Q: A phenylalanine on one of the target's helices lies against this nanobody's CDR2 loop. The target is thioredoxin from Fusobacterium.

Its sequence is: MSSLINLNEITFKEEVINNKGIVIVDFWAEWCGPCKVLAPILEEISEEGKVKIYKVNVDENPSLAGQFGIKSIPTMVVFENGIRVDQVVGLRPKEEIKEKLAAY

The starting nanobody is: QVQLQESGGGLVQPGGSLRLSCAASGTDFSFNQFGWYRQAPGKERELVASIITELLPTYAESVEGRFTISRDNVKNTLYLQMNSLKPEDTAMYYCRDLNTGSWGQGTQVTVSS

Folding the sequences together gives this model.
Amino acid sequence: MSSLINLNEITFKEEVINNKGIVIVDFWAEWCGPCKVLAPILEEISEEGKVKIYKVNVDENPSLAGQFGIKSIPTMVVFENGIRVDQVVGLRPKEEIKEKLAAY
Amino acid sequence: QVQLQESGGGLVQPGGSLRLSCAASGTDFSFNQFGWYRQAPGKERELVASIITELLPTYAESVEGRFTISRDNVKNTLYLQMNSLKPEDTAMYYCRDLNTGSWGQGTQVTVSS
């Protein structure tokens, strides 16, 4: 059984900034109930093969979270070719996330 | 309308320092990503440094350790601190909003004895 990969500051650069496609980064924490609801939704979207999805634990990576202005979780940050194009606060239904991704 | 205005260029001796500024308006400065590019005579424009967040700067290999990119989200201003300047750094320097693709007008840096 696979799960989405957690990134740190070093792997964030390699996997997100140097990525040529569309990437979602899910900022989360173990104590966050809504984050646990979002995770399987993101796993389903990832399995469809159109985007790469990674996670960043905010307790383990407070500097990354602070740099993107993460004030509440879950927050998804969307990158296109290493450029941040969207930042979505809060739990969202799968179809809403997919609709946003179709715009890119 | 995105407007990017560079300043701070000039004539400097080898080993000297300059600080470039890029004042931005008409853009989402705190959200957008920015970079500095340069174009030497007879060469193509090249990326010198870019910045997503304060911890995620990227530098061209030729300037790493000598140049520092930074941003001030209160003043909507991007900076490039250039130390230990060399004649090879002589170029027109441009600010770019990487999200919109917009360019500034450029500021000339000349390093010569």
């Amino acid at each position: 059984m696979s799960s989405l990969i957690n990134l740190n500051e070093i792997t964030f650069k390699e996997e997100v900034i140097n990525n040529k496609g569309i990437v979602i980064v899910d900022f989360w924490a173990e104590w966050c109930g809504p984050c646990k609801v979002l995770a399987p939704i993101l796993e389903e979207i990832s399995e469809e093969g159109k985007v790469k999805i990674y996670k960043v634990n905010v307790d383990e990576n407070p500097s990354l979270a602070g740099q993107f202005g993460i004030k509440s979780i879950p927050t998804m940050v969307v990158f296109e070719n290493g450029i941040r194009v969207d930042q979505v606060v809060g739990l969202r239904p799968k179809e809403e996330i997919k609709e946003k991704l179709a715009a890119y | 309308q995105v407007q990017l205005q560079e300043s701070g260029g000039g004539l400097v001796q080898p080993g000297g320092s300059l600080r470039l500024s890029c004042a931005a308006s008409g853009t989402d400065f705190s959200f957008n990503q920015f970079g500095w590019y340069r174009q030497a005579p007879g060469k193509e424009r090249e990326l010198v440094a870019s910045i997503i967040t304060e911890l995620l700067p990227t530098y061209a290999e030729s300037v790493e350790g000598r140049f520092t990119i930074s941003r001030d989200n209160v003043k909507n201003t991007l900076y490039l601190q250039m130390n230990s300047l060399k004649p090879e750094d002589t170029a027109m320097y441009y600010c770019r909003d990487l999200n919109t693709g917009s360019w500034g007008q450029g500021t000339q840096v000349t390093v010569s004895s």

How do they meet?

A: The nanobody's CDR2 covers a helical patch around that residue, the target's Phe68, while CDR1 and CDR3 meet the target's strand around Arg84. Numbering runs sequentially along each chain rather than by an antibody scheme. All structures and effects here come from computation, not experiment. Every mutation is in the nanobody and is compared with the parent sequence, the best design so far.

Q: What's the binding outcome of asparagine 99 to glutamine?

A: A predicted reduction. Asn99, in CDR3, hydrogen-bonds to the backbone of the target's Arg84. Glutamine carries the same amide one carbon farther out, and this candidate has no reliable modelled pose. The bond may depend on the shorter reach, so Asn99 stays.

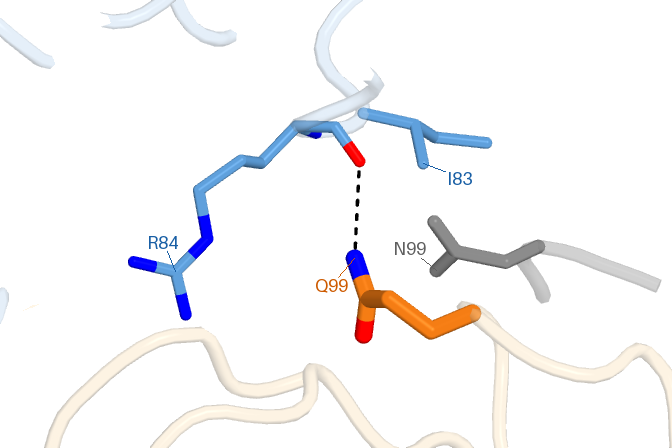
Asparagine 99 to glutamine near the target's Ile83 and Arg84, with the old side chain gray, the new one orange and target residues blue. Dashes in these pictures mark polar contacts in a single prediction; the text goes by what most predictions agree on, which may be fewer bonds.

Q: Is leucine 55 to tryptophan beneficial, detrimental or neutral?

A: Detrimental, by prediction. Leu55, in CDR2, rests against the target's Gln67 and hydrogen-bonds to it through the backbone. With tryptophan, the complex cannot be modelled with confidence. Its rigid double ring may be too bulky here.

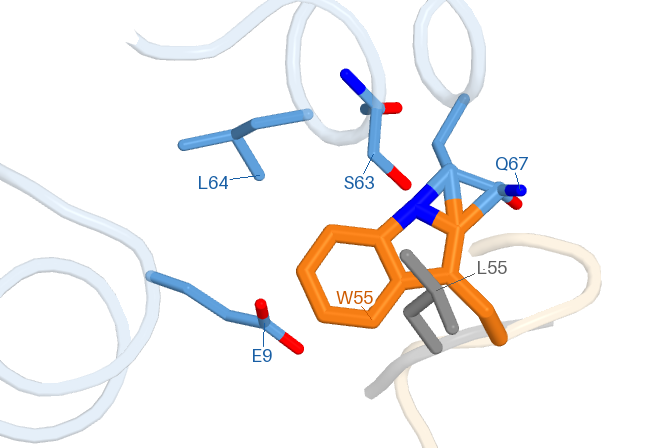
Leucine 55 to tryptophan, with the target's Glu9, Ser63, Leu64 and Gln67.

Q: Would one expect phenylalanine 31 to arginine to bind less well than the parent sequence?

A: Yes, weaker binding is expected. Phe31, in CDR1, lies across the target's Arg84, Val85 and Asp86, with a backbone hydrogen bond to Arg84. The arginine candidate finds no dependable pose. A flexible, charged chain probably substitutes poorly for a flat ring, even with Asp86 nearby.

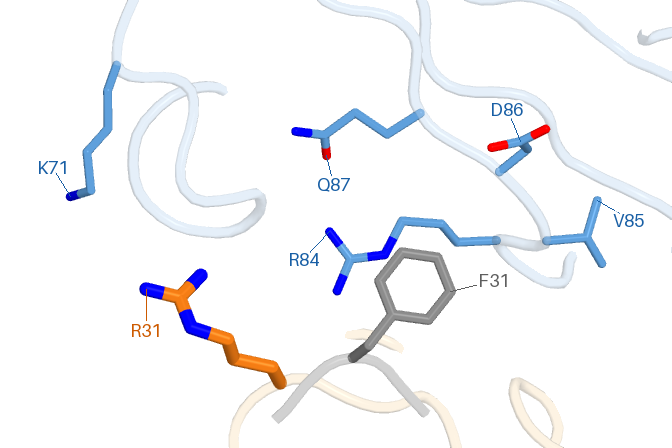
Phenylalanine 31 to arginine, with the target's Lys71 and Arg84 through Gln87.

Q: What does proline 57 to threonine do to binding?

A: It brings a predicted improvement. Pro57, in CDR2, only grazes the target's Lys13, whereas Thr57 makes a backbone hydrogen bond to it. Removing proline's ring may let the loop settle more comfortably. Thr57 joins the parent sequence.

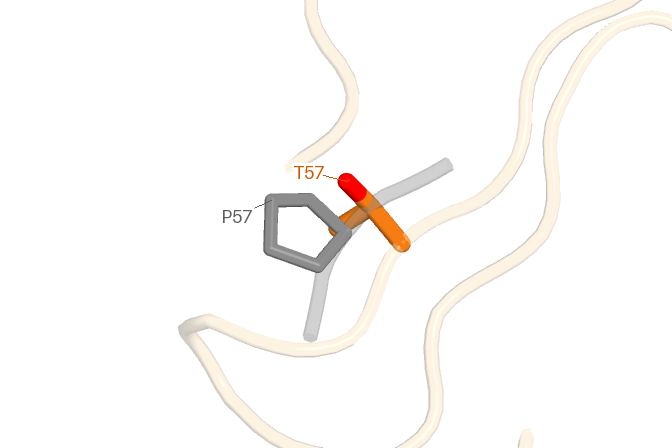
Proline 57 to threonine, with no target residue near enough to be drawn.

Q: Which label fits threonine 53 to valine: beneficial, detrimental or neutral?

A: Beneficial, and by a large predicted margin. Thr53, in CDR2, hydrogen-bonds to the target's Gln67 and leans on Gln67 and Phe68. Valine, similar in shape but with a methyl replacing the hydroxyl, gives up the bond and keeps the packing. Meanwhile, the nanobody's Glu54 gains a backbone hydrogen bond to Gln67, and its Leu55 reaches the target's Ser63 and Leu64. A nonpolar group beside Phe68 seems to seat the whole loop better. Val53 is carried forward.

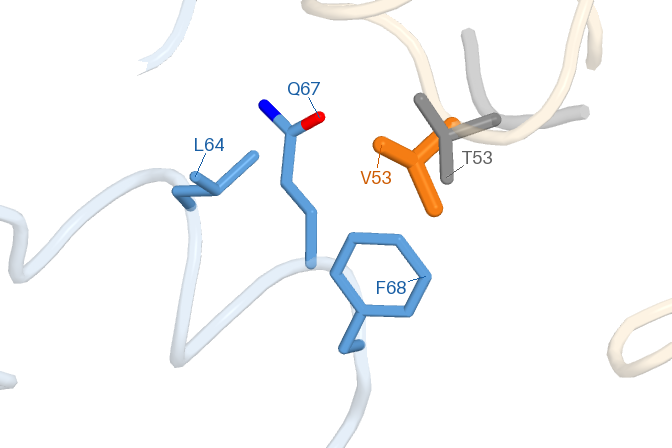
Threonine 53 to valine, with the target's Leu64, Gln67 and Phe68.

Q: Should valine 53 to tyrosine bind less well than this parent sequence?

A: Yes, much weaker binding is anticipated. Valine's fit against the target's Gln67 and Phe68 gives way to a complex with no trustworthy pose. The space probably accommodates a small branched side chain but not an aromatic ring.

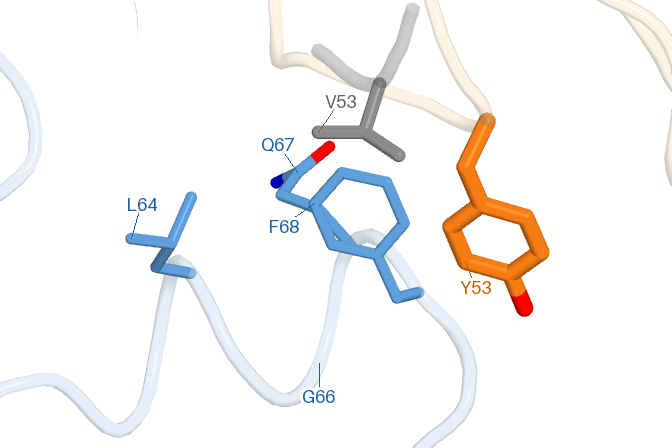
Valine 53 to tyrosine, with the target's Leu64, Gly66, Gln67 and Phe68.

Q: How does binding fare with phenylalanine 31 to tryptophan?

A: It is predicted to fall. Tryptophan keeps the backbone bond to the target's Arg84 and still covers Arg84 and Asp86, but trades Val85 for Gln87. The larger ring appears to shift away from a useful hydrophobic contact, so Phe31 remains.

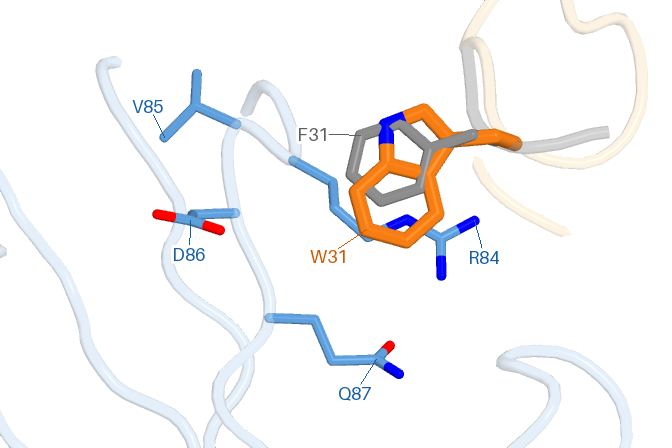
Phenylalanine 31 to tryptophan, with the target's Arg84, Val85, Asp86 and Gln87.

Q: Choose a label for threonine 58 to isoleucine: beneficial, detrimental or neutral.

A: Neutral, as modelled. Thr58, in CDR2, just brushes the target's Ile17, and isoleucine packs against it. The extra contact brings no clear benefit, perhaps because it lies at the rim of the interface. The parent sequence keeps Thr58.

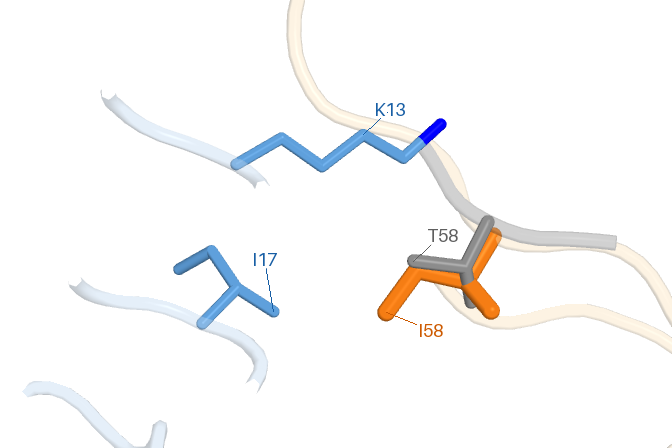
Threonine 58 to isoleucine, with the target's Lys13 and Ile17.

Q: Would one anticipate weaker binding from leucine 56 to proline?

A: Yes, far weaker binding is predicted. Leu56, in CDR2, nestles among the target's Phe12, Lys13, Leu64 and Phe68, a largely hydrophobic patch. The proline candidate cannot be placed reliably. Proline has less reach and constrains the backbone, and either could undo this packing.

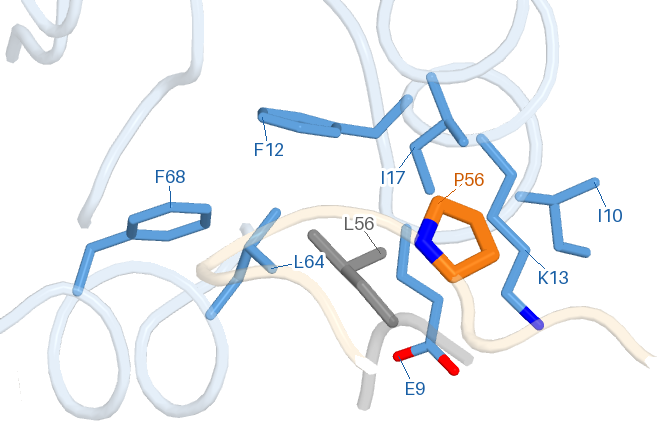
Leucine 56 to proline, with the variant laid onto the earlier design's pose near the target's Phe12, Lys13, Leu64 and Phe68.

Q: What's the binding outcome of phenylalanine 31 to leucine?

A: A large predicted reduction. Phenylalanine's spread over the target's Arg84, Val85 and Asp86 is replaced by an uncertain pose. Together with the arginine and tryptophan results, this suggests that hydrophobicity alone is insufficient: the strand suits a flat ring of phenylalanine's size.

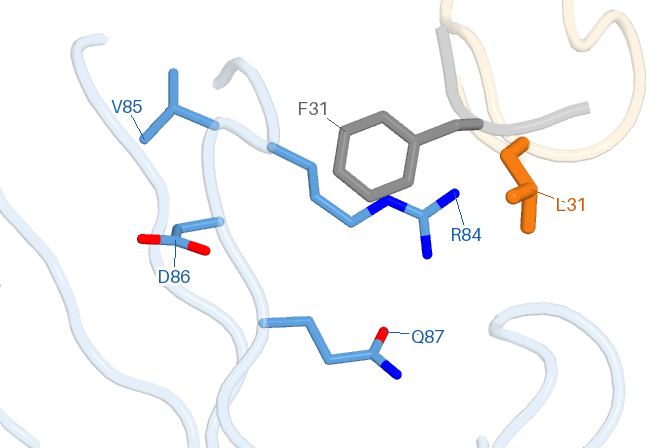
Phenylalanine 31 to leucine, with the target's Arg84, Val85, Asp86 and Gln87.

Q: Beneficial, detrimental or neutral for isoleucine 52 to phenylalanine?

A: Strongly detrimental, according to the prediction. Ile52, in CDR2, touches the target's Ile17, Phe68 and Phe79. Phenylalanine keeps Ile17 and reaches Gly82 but loses both aromatic partners, and the nanobody's Leu55 comes off the target's Leu64. The ring seems too large to fit without displacing the loop.

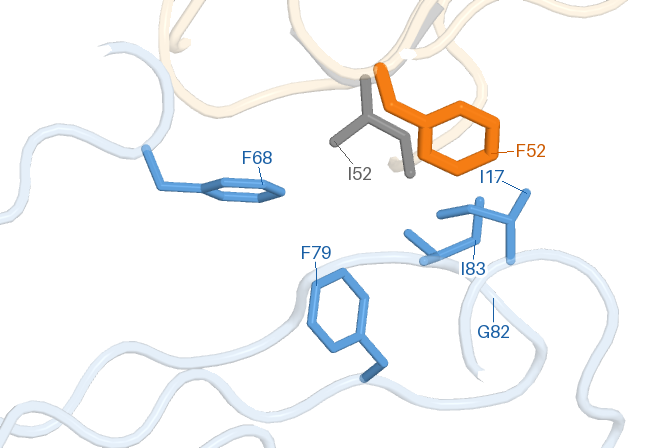
Isoleucine 52 to phenylalanine, with the target's Ile17, Phe68, Phe79, Gly82 and Ile83.

Q: Is leucine 55 to arginine expected to bind less well than the parent sequence?

A: Yes, the prediction is for weaker binding. Leu55 now packs against the target's Glu9, Ser63, Leu64 and Gln67. Arginine retains the Gln67 contacts and hydrogen-bonds to Ser63, but loses the packing on Glu9, Ser63 and Leu64. As with tryptophan, a larger side chain apparently fits less well than leucine, and the new bond does not compensate.

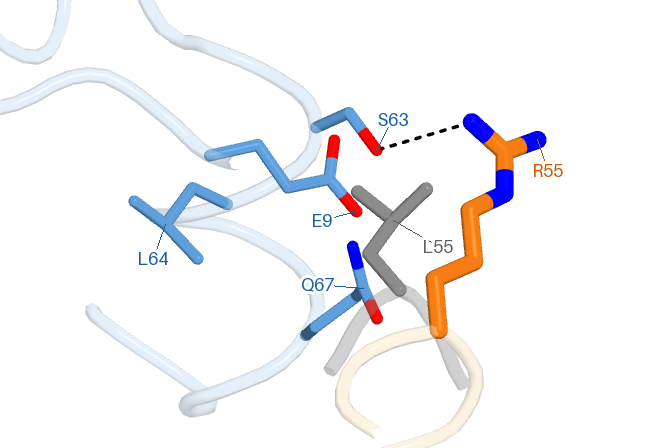
Leucine 55 to arginine, with the target's Glu9, Ser63, Leu64 and Gln67.

Q: What happens to binding with glutamate 54 to histidine?

A: A reduction is predicted. Either residue at this CDR2 position makes a backbone hydrogen bond to the target's Gln67, so the direct contact doesn't explain it. The neighboring Leu55, however, loses the target's Leu64, which hints at a shifted loop. Glu54 stays.

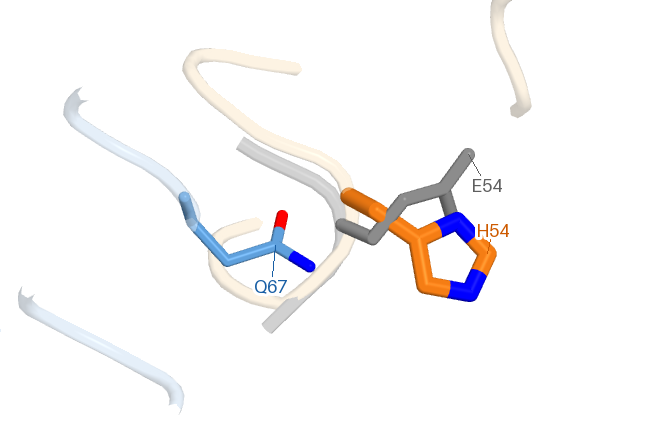
Glutamate 54 to histidine, with the target's Gln67.

Q: How would one label isoleucine 52 to valine: beneficial, detrimental or neutral?

A: Beneficial, in the model. Valine, one carbon smaller, keeps the target's Ile17 and Phe68 and lets go of Phe79. A lost contact doesn't itself explain a gain, but the phenylalanine result suggests a tight space where less bulk helps. Val52 enters the parent sequence.

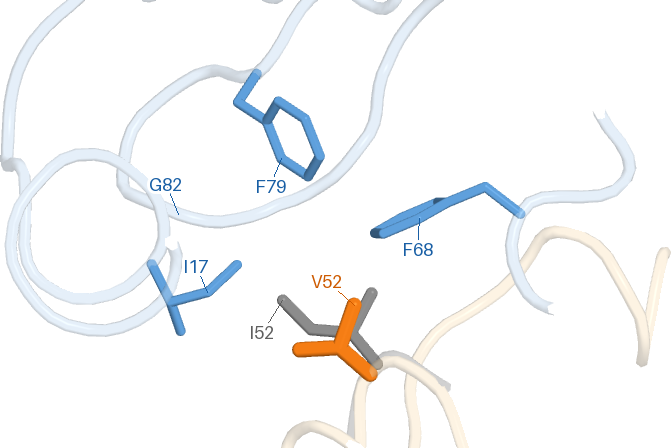
Isoleucine 52 to valine, with the target's Ile17, Phe68, Phe79 and Gly82.

Q: Would one expect threonine 57 to proline to weaken binding?

A: Yes, weaker binding is expected. Proline keeps the backbone bond to the target's Lys13 this time, so that bond alone cannot account for threonine's advantage. What disappears is the contact between the nanobody's Leu55 and the target's Leu64, consistent with proline restricting how the loop sits. Thr57 is retained.

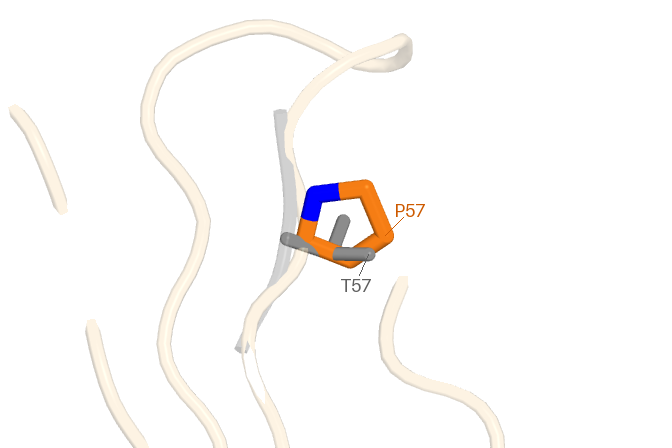
Threonine 57 to proline, with no target residue within drawing range.

Q: What's the binding outcome of valine 53 to threonine?

A: A computed reduction. Threonine restores the hydrogen bond to the target's Gln67 and still packs on Gln67 and Phe68, but the nanobody's Leu55 loses the target's Ser63 and Leu64. This reversal supports the idea that the loop's packing is worth more than that bond. Val53 stays.

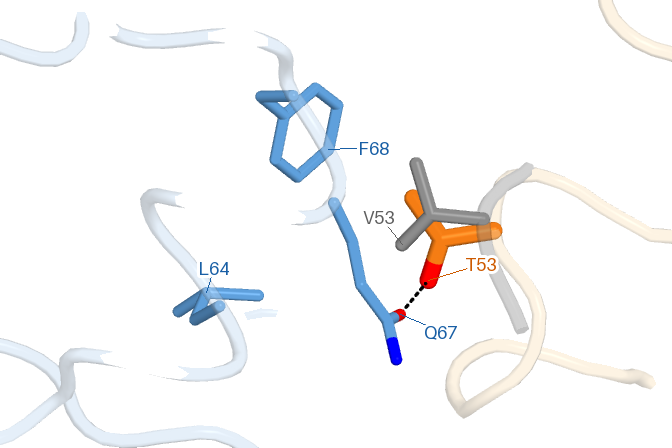
Valine 53 to threonine, with the target's Leu64, Gln67 and Phe68.

Q: Is threonine 58 to serine beneficial, detrimental or neutral?

A: Neutral, by prediction. Thr58 makes only glancing contact with the target's Lys13, while serine hydrogen-bonds to it. A bond at the rim probably gains little over bonding to water. As with isoleucine, the parent sequence is unchanged.

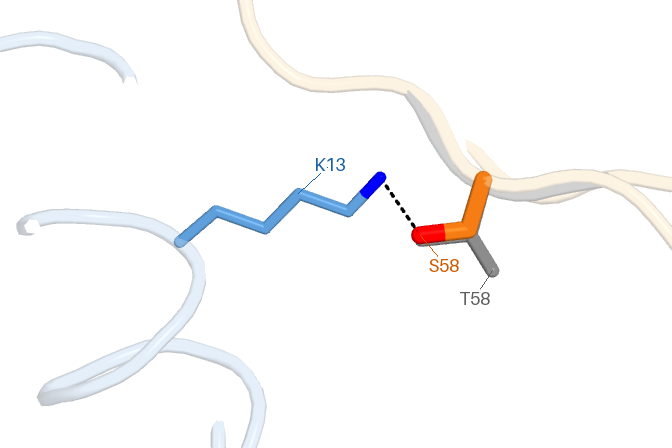
Threonine 58 to serine, with the target's Lys13.

Q: Which design comes out best overall?

A: The one combining isoleucine 52 to valine, threonine 53 to valine and proline 57 to threonine. Its interface is modelled with confidence, and it is predicted to bind far better than the starting nanobody.

Its sequence is: QVQLQESGGGLVQPGGSLRLSCAASGTDFSFNQFGWYRQAPGKERELVASIVVELLTTYAESVEGRFTISRDNVKNTLYLQMNSLKPEDTAMYYCRDLNTGSWGQGTQVTVSS

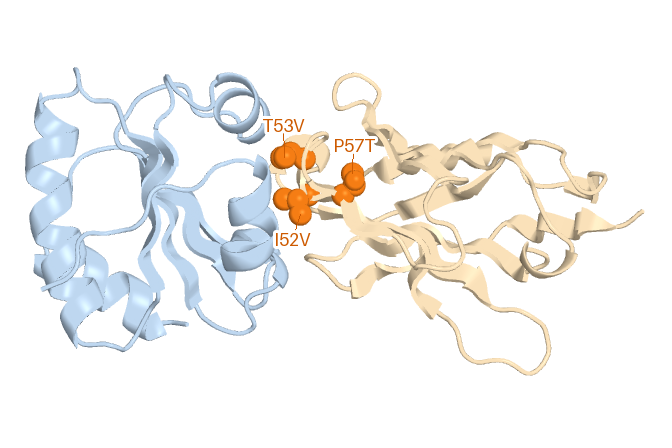
The whole final complex, with the target pale blue, the nanobody pale orange and the side chains that differ from the start as orange spheres.

Q: What does this target want from a binder?

A: On the helical patch, the predictions favor compact hydrophobic side chains in CDR2. Val52 and Val53 sit against the target's Phe68, Leu56 covers its Phe12, Ile17, Leu64 and Phe68, and Leu55 reaches its Leu64, a contact lost in several candidates predicted to bind less well. The backbones of the nanobody's Glu54 and Leu55 bond to the target's Gln67, and that of Thr57 to its Lys13. Position 58 tolerates both substitutions tried.

Along the target's strand around Arg84, the predictions favor phenylalanine at nanobody position 31 and asparagine's short amide at 99. The nanobody's Gln33 and Leu98 also contact the target's Ile83, though neither is varied here.

They disfavor aromatic rings at nanobody positions 52, 53 and 55, histidine at 54, proline at 56 or 57, and polar side chains at 53 or 55 that gain a hydrogen bond at the cost of packing.